# Substitutions in a nanobody against a DUF6922 protein

The starting design is a 117-residue nanobody (VHH) modelled against a largely helical surface of a DUF6922 domain-containing protein from Bacteroidota.

Target: MHKGSHFIRSINPHLFWDVDISRLDAFRSRRLVIERVFSLGNTDEIRRVLKFYGKEEIIHILTNLNYLDKKTLNFAATLLHVPKEKFKCTIRKQSTPPHWDY

Starting design: QVQLAESGGGLVQPGGSLRLSCSASGGISSLFEMGWYRQAPGKQRELVASIAWANDKFTNYADSVKGRFTISRDNVEKRVYLEMNNLKPEDTAVYYCNAEEDETDYWGQGTQVTVSS

Predicted starting complex, target first:
Amino acid sequence: MHKGSHFIRSINPHLFWDVDISRLDAFRSRRLVIERVFSLGNTDEIRRVLKFYGKEEIIHILTNLNYLDKKTLNFAATLLHVPKEKFKCTIRKQSTPPHWDY
Amino acid sequence: QVQLAESGGGLVQPGGSLRLSCSASGGISSLFEMGWYRQAPGKQRELVASIAWANDKFTNYADSVKGRFTISRDNVEKRVYLEMNNLKPEDTAVYYCNAEEDETDYWGQGTQVTVSS
Repeated sequence: MHKGSHFIRSINPHLFWDVDISRLDAFRSRRLVIERVFSLGNTDEIRRVLKFYGKEEIIHILTNLNYLDKKTLNFAATLLHVPKEKFKCTIRKQSTPPHWDY
Repeated sequence: QVQLAESGGGLVQPGGSLRLSCSASGGISSLFEMGWYRQAPGKQRELVASIAWANDKFTNYADSVKGRFTISRDNVEKRVYLEMNNLKPEDTAVYYCNAEEDETDYWGQGTQVTVSS
């Protein structure tokens, strides 16, 4: 019996409306799982994600995402006690667009 | 850019053991994971084991190696190891170190492991 399969089934499947949930793997898909639960999950689901992956992995994943909406960013930074400037997505947002203004 | 170097391959008899080592350099602070893949002649490359970068207890193994192989990481020396025990002829392959960073895979040059009488 896979611990990852039990974990995935403990999360509301509606959070994953845009993917085939039977293909989700707790290890390979952890970027998606962590991002989705932090942005759309309830308090219990966030606690389960923290327990399953560990705070260190979650901080590492979230700070290295290329995109994270502002509400989720503020929430994660506060909850995990990580300064917002450590999140890669804030650095990328501050970058000058290359040539797109056409 | 991540650069990877493997070592520790060789010839061993069935039932024997080997330890592979991979050193990582370059932009390694943002790695997603590191791991080992293998490719036997005429077969596709397959995952052997992988390890999350920040949580070195969060690991994943191919079913064919569970209980025989152990992946581990040394944060101080930036190395990833594969301890291979109870080796079988089916384990004969070129073993590649892999790292994923920013959705890009980086590969070592590979090290040959041969299990033969």

Every structure and binding outcome here comes from computation rather than experiment. Numbering is sequential along each chain, not by an antibody scheme, and residues belong to the binder unless labelled as the target's.

In CDR1, F32 lies against target R30, R31 and I61, while E33 forms a salt bridge with target R30. CDR2 covers target F27, Y53, E57 and H60. In CDR3, the acids E100 and D102 pair with target R31 and K88, respectively. This design is the first running best.

## Trial 1: E33->W

Q: Is E33->W a predicted upgrade over the running best for binding?

A: No, it's a large predicted downgrade. Glutamate rests on target F27 and pairs with target R30, whereas the tryptophan variant cannot be placed reliably. Lost charge and added bulk may both contribute.

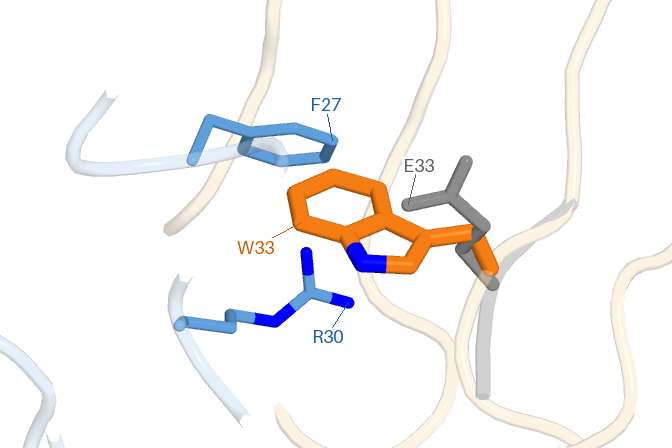
E33->W overlaid on the earlier pose, with the old side chain gray, the new one orange, and target F27 and R30 blue. These views use one predicted model apiece and draw its polar contacts as dashes; only those that persist from model to model count as bonds in the text.

## Trial 2: L31->M + F58->K

Q: Judge the L31->M + F58->K variant: does predicted binding drop?

A: Yes, it drops steeply in the model. L31 hydrogen-bonds to target H60 through its backbone, and F58 in CDR2 sits among target F27, R30, F52 and Y53. The new contacts are uncertain. Lysine probably suits this aromatic, arginine-flanked patch poorly, though neither substitution is tested alone.

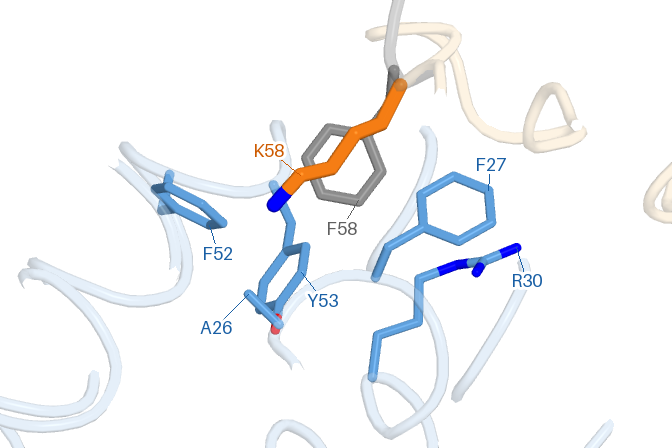
F58->K overlaid on the earlier pose, with target A26, F27, R30, F52 and Y53.

## Trial 3: A52->G

Q: Is A52->G expected to make this a better or a worse binder?

A: A much worse one, by prediction. A52 in CDR2 only grazes target F27, R30 and E57, and the variant has no dependable placement, so contacts explain little. Glycine may loosen the loop.

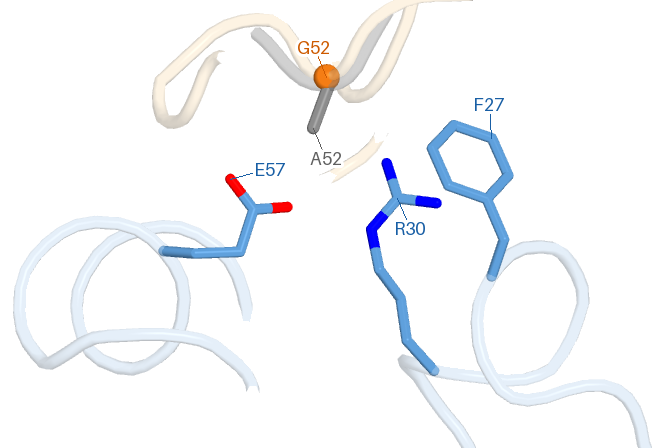
A52->G overlaid on the earlier pose, with target F27, R30 and E57.

## Trial 4: E33->D

Q: Rank E33->D against the running best: which is predicted to bind more strongly?

A: The running best is predicted to be stronger. Aspartate keeps the charge but is one carbon shorter. Its position is uncertain, but it may lack the reach to both lie on target F27 and pair with target R30.

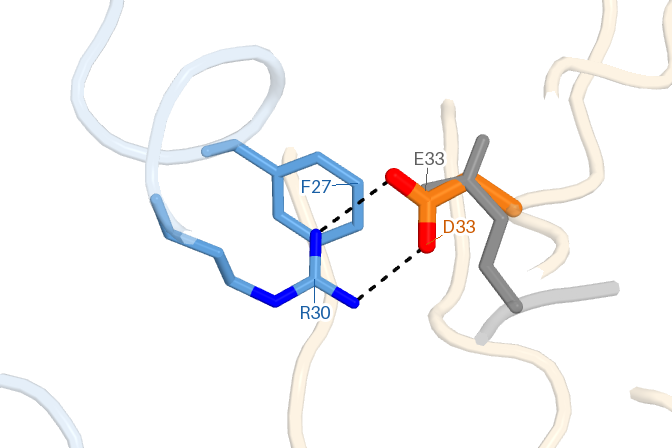
E33->D with target F27 and R30.

## Trial 5: A52->G + E103->G

Q: Is A52->G + E103->G an upgrade for modelled binding?

A: No, it models as a major downgrade. Both original residues make only glancing contact, E103 in CDR3 with target R31, and no trustworthy arrangement emerges afterwards. A52->G is already costly alone, so the effect of E103->G remains unknown.

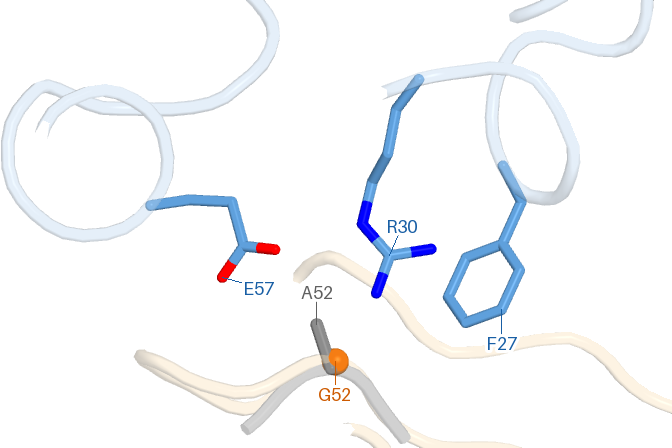
A52->G overlaid on the earlier pose, with target F27, R30 and E57.

## Trial 6: L31->P + E100->L

Q: Judge L31->P + E100->L: does computed binding drop?

A: No, computed binding climbs sharply, and both substitutions enter the running best. Proline keeps the backbone hydrogen bond to target H60, while leucine gives up the salt bridge and merely brushes target R31. F32 stops packing against target R30 and gains target N64 and L65. A52 settles onto target F27, and D102 loses its hydrogen bond to target N66. Proline may stiffen CDR1 in a shape that seats F32 better, but this trial cannot divide the credit.

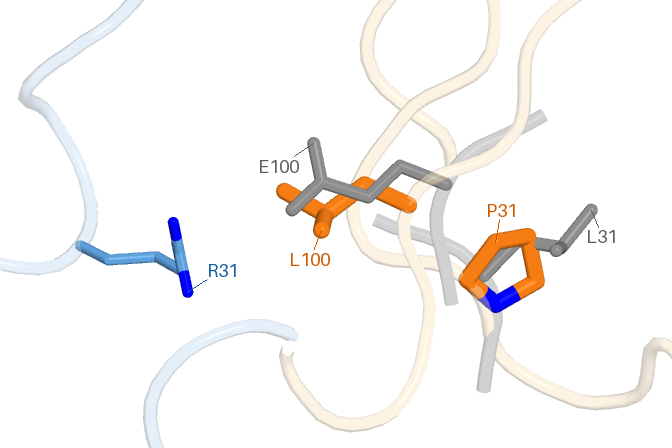
L31->P + E100->L with target R31.

## Trial 7: P31->K + S50->R

Q: Does P31->K + S50->R make a better or a worse binder in the model?

A: A far worse binder in the model. Beforehand, the P31 backbone bonds to target H60, and S50 in CDR2 touches target F27. The variant's fit is unresolved. Losing proline could hurt, as could crowding an arginine in near target F27 and R28.

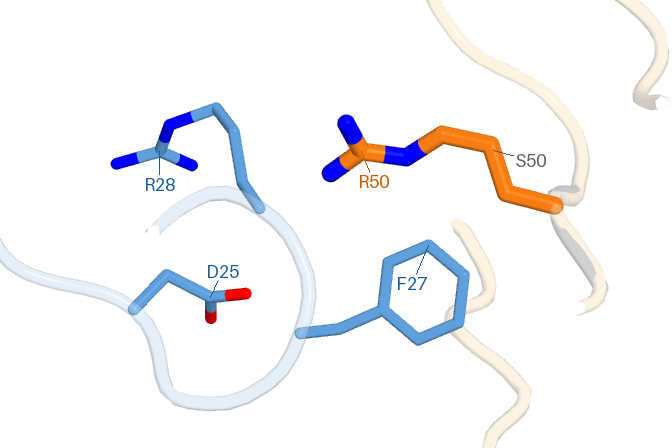
S50->R overlaid on the earlier pose, with target D25, F27 and R28.

## Trial 8: P31->L

Q: Rank P31->L against the running best: which has stronger predicted binding?

A: The running best, by a wide predicted margin. Leucine retains the backbone bond to target H60, yet D102 loses its salt bridge to target K88. This isolates proline as important when L100 is present, probably through loop shape rather than direct contact.

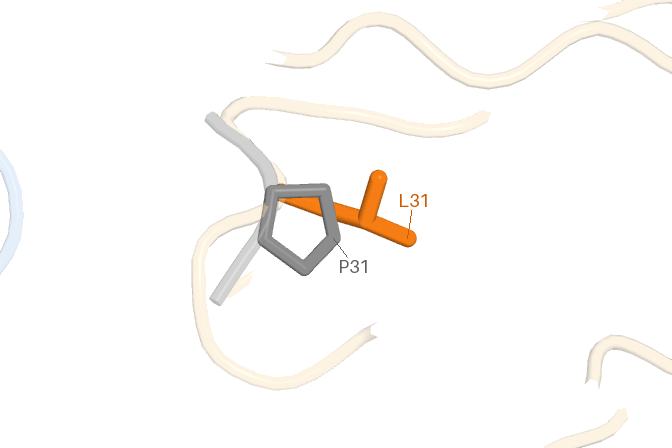
P31->L, with no target residue near enough to draw.

## Trial 9: L100->N + D102->N

Q: Is L100->N + D102->N an expected upgrade for binding?

A: No, a large downgrade is expected. N100 gains a hydrogen bond to target R31, which leucine hardly reaches. N102 trades the salt bridge with target K88 for a hydrogen bond to target N66. These neutral bonds apparently cannot make up for losing the charge, the leucine, or both.

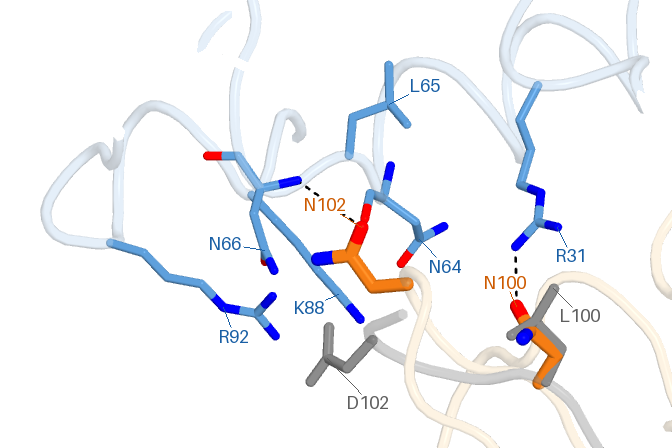
L100->N + D102->N with target R31, N64, L65, N66, K88 and R92.

## Trial 10: L100->S

Q: Judge the L100->S variant: does modelled binding drop?

A: Yes, modelled binding falls a long way. Leucine only skims target R31, and the serine variant cannot be positioned with confidence, so contacts do not explain the loss. Leucine may help support the shape of CDR3.

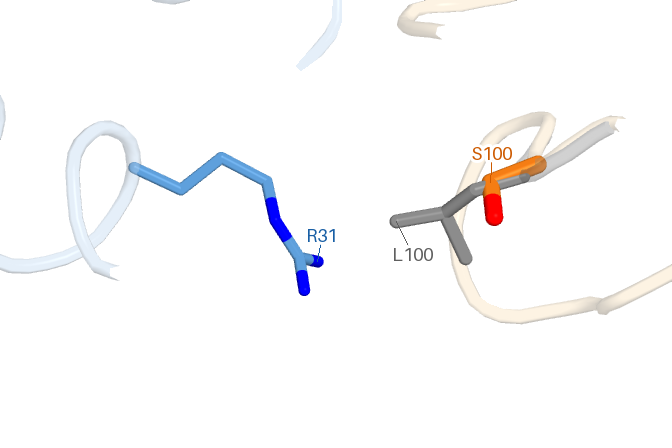
L100->S overlaid on the earlier pose, with target R31.

## Trial 11: A54->N + D102->Q

Q: Would you expect A54->N + D102->Q to give a better or a worse binder?

A: A much worse binder is predicted. A54 in CDR2 fits against target E56, E57 and H60, with a backbone bond to target E57, while D102 pairs with target K88. The replacements have no reliable contacts. Asparagine may crowd a snug site and glutamine removes a charge, so either could be responsible.

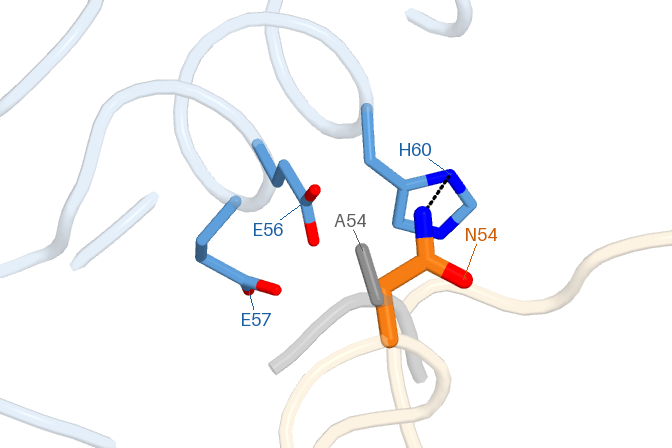
A54->N with target E56, E57 and H60.

## Trial 12: F32->L + E33->D

Q: Rank F32->L + E33->D against the running best: which is computed to bind more strongly?

A: The running best is computed to be far stronger. Its F32 ring spans target R31, I61, N64 and L65, beside the salt bridge from E33 to target R30. The variant's placement is doubtful. E33->D already hurts in the starting design, and losing the ring may add to that cost.

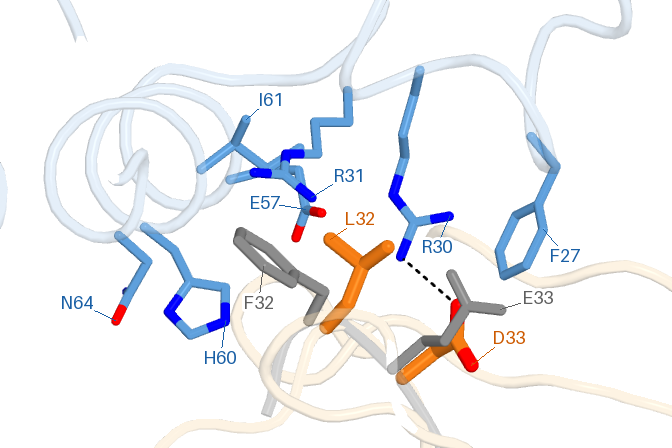
F32->L + E33->D with target F27, R30, R31, E57, H60, I61 and N64.

## Trial 13: S30->H + L100->F

Q: Is S30->H + L100->F a predicted upgrade for binding?

A: No, it's a steep predicted downgrade. S30 in CDR1 lightly touches target H60 and N64, as L100 does target R31, and the variant finds no convincing fit. Rings may be too bulky at one or both sites, though such sparse contacts cannot settle that.

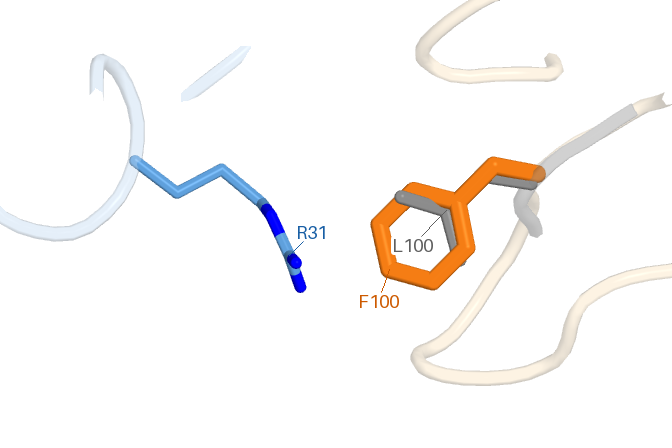
L100->F overlaid on the earlier pose, with target R31.

## Trial 14: F32->N

Q: Judge F32->N: does predicted binding drop?

A: Yes, it is predicted to drop sharply. The backbone bond to target R30 survives, but packing against target R31, I61, N64 and L65 disappears, and A52 no longer rests on target F27. A small polar side chain seems unable to cover this partly hydrophobic patch.

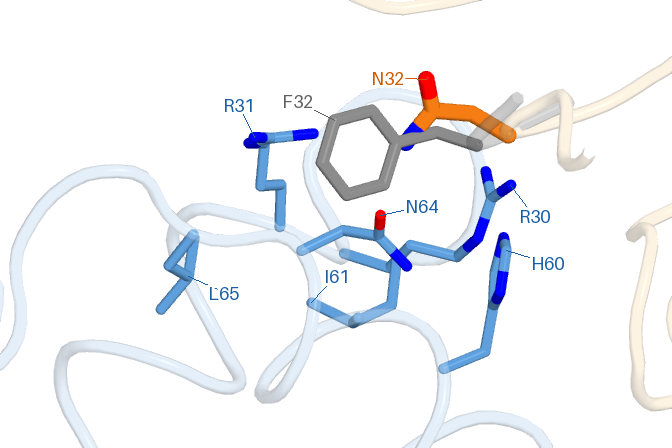
F32->N with target R30, R31, H60, I61, N64 and L65.

## Trial 15: F32->H

Q: Does F32->H turn this into a better or a worse predicted binder?

A: A far worse predicted binder. Histidine keeps the backbone bond to target R30 and the packing against target R31, but loses target I61, N64 and L65. A52 again loses target F27, while F58 picks up target A26. A ring alone appears insufficient, suggesting that phenylalanine's size and hydrophobicity matter.

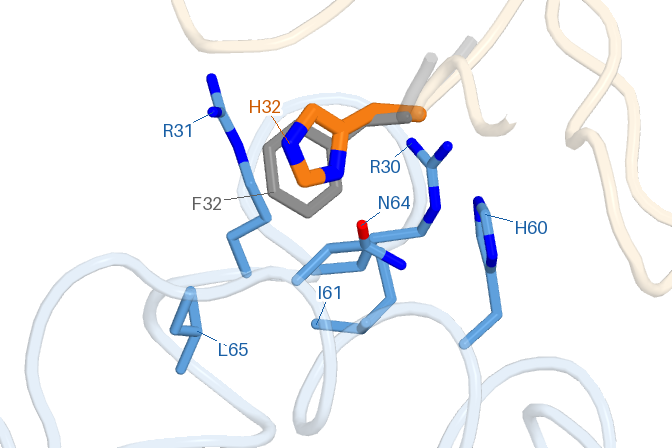
F32->H with target R30, R31, H60, I61, N64 and L65.

## Trial 16: F58->L

Q: Rank F58->L against the running best: which binds more strongly in the model?

A: The variant appears stronger in the model, so L58 joins P31 and L100 in the running best. Leucine keeps target F27 and Y53, gives up target R30 and F52, and adds target E57. A smaller hydrophobic side chain may fit more comfortably against these aromatic rings.

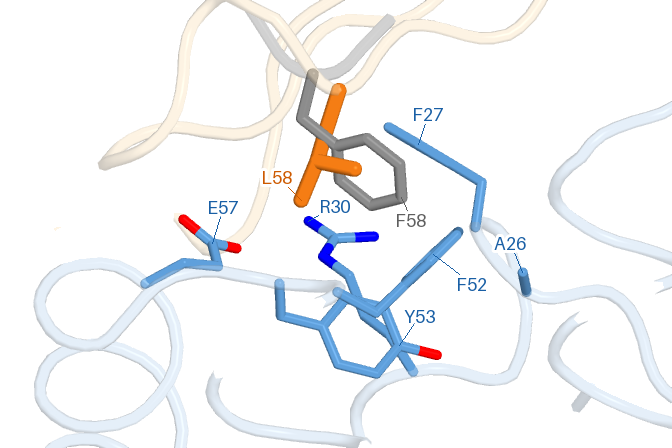
F58->L with target A26, F27, R30, F52, Y53 and E57.

## Trial 17: S30->D + E33->A

Q: Is S30->D + E33->A an upgrade for computed binding?

A: No, it's a large computed downgrade. S30 sits at the fringe near target H60 and N64, whereas E33 engages target F27 and R30. The new geometry is uncertain. Alanine cannot form the salt bridge, which fits the other losses at position 33, but D30 may also contribute.

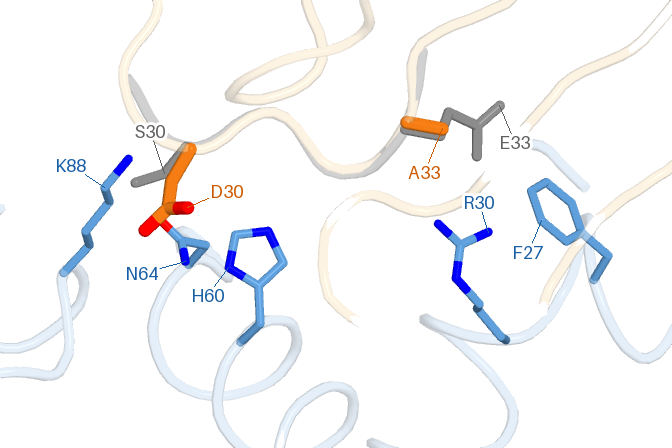
S30->D + E33->A overlaid on the earlier pose, with target F27, R30, H60, N64 and K88.

## Trial 18: N55->Q

Q: Judge the N55->Q variant: is binding expected to drop?

A: Yes, predicted binding drops. Glutamine in this CDR2 position keeps the packing and backbone bond with target E57 but loses the hydrogen bond to the backbone of target Y53. A54 also loses target E56. The extra carbon probably carries the amide out of alignment.

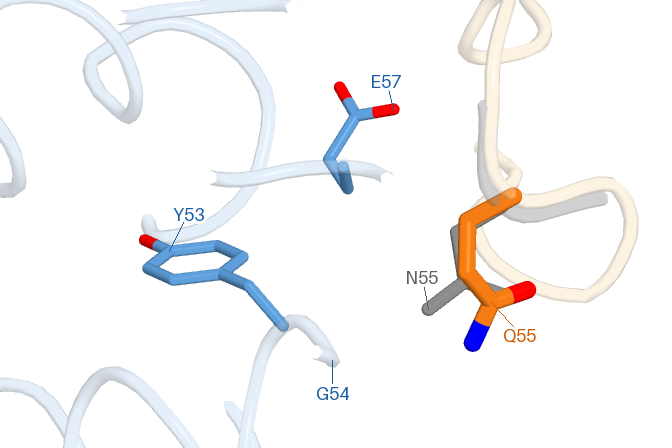
N55->Q with target Y53, G54 and E57.

## Trial 19: F32->D

Q: Assess F32->D: is the modelled binder better or worse?

A: It models as a worse binder. Aspartate keeps the backbone bond to target R30 and the packing against target R31, with which it adds a salt bridge. Contact with target I61, N64 and L65 goes, as does the backbone bond from N55 to target E57. The new charge pair may only partly repay the lost packing.

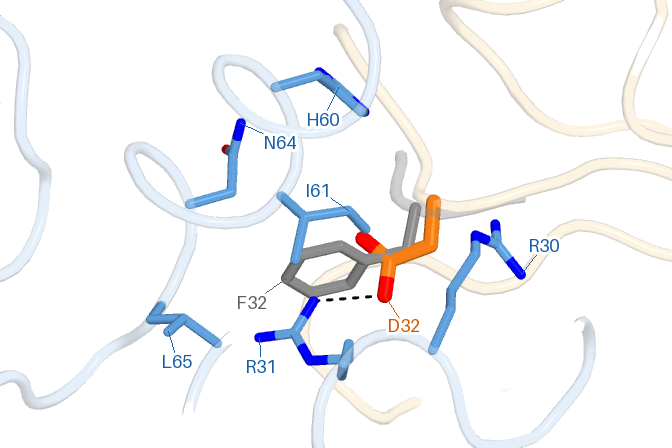
F32->D with target R30, R31, H60, I61, N64 and L65.

## The best design and what the target favors

The overall best carries L31->P + F58->L + E100->L. It is predicted to bind far better than the starting design, and its interface is modelled with confidence.

Final design: QVQLAESGGGLVQPGGSLRLSCSASGGISSPFEMGWYRQAPGKQRELVASIAWANDKLTNYADSVKGRFTISRDNVEKRVYLEMNNLKPEDTAVYYCNALEDETDYWGQGTQVTVSS

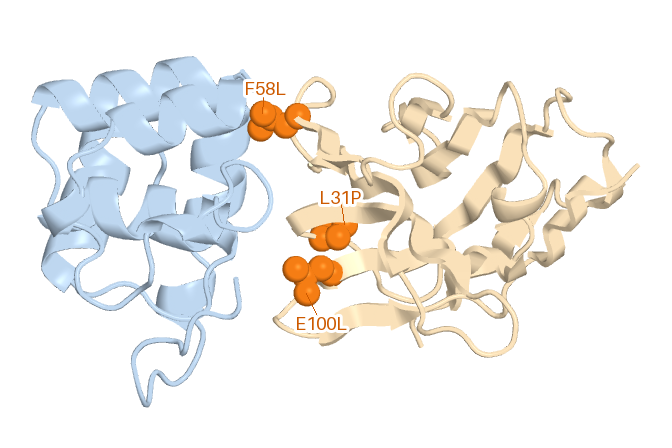
The whole final complex, with the target pale blue, the binder pale orange and side chains that differ from the start as orange spheres.

The predictions favor hydrophobic side chains at two sites: phenylalanine at 32 against target R31, I61, N64 and L65, and leucine at 58 against target F27 and Y53. They also favor glutamate at 33, long enough to reach target R30. An acid at 102 pairs with target K88 and R92 in the final model, although its contribution is never isolated.

In CDR2, the favored design keeps alanine at 52 and 54, and asparagine at 55 to bond with the backbone of target Y53. Proline at 31 and leucine at 100 matter despite little side-chain contact with the target, perhaps because they shape their loops.

The predictions argue against polar replacements at 32, a shorter or uncharged side chain at 33, glycine at 52, a longer amide at 55 and serine at 100. Added bulk at 30, 50 or 54 and lysine at 58 are suspect only from paired substitutions. A new hydrogen bond or salt bridge does not ensure better predicted binding when it displaces existing packing or charge pairs.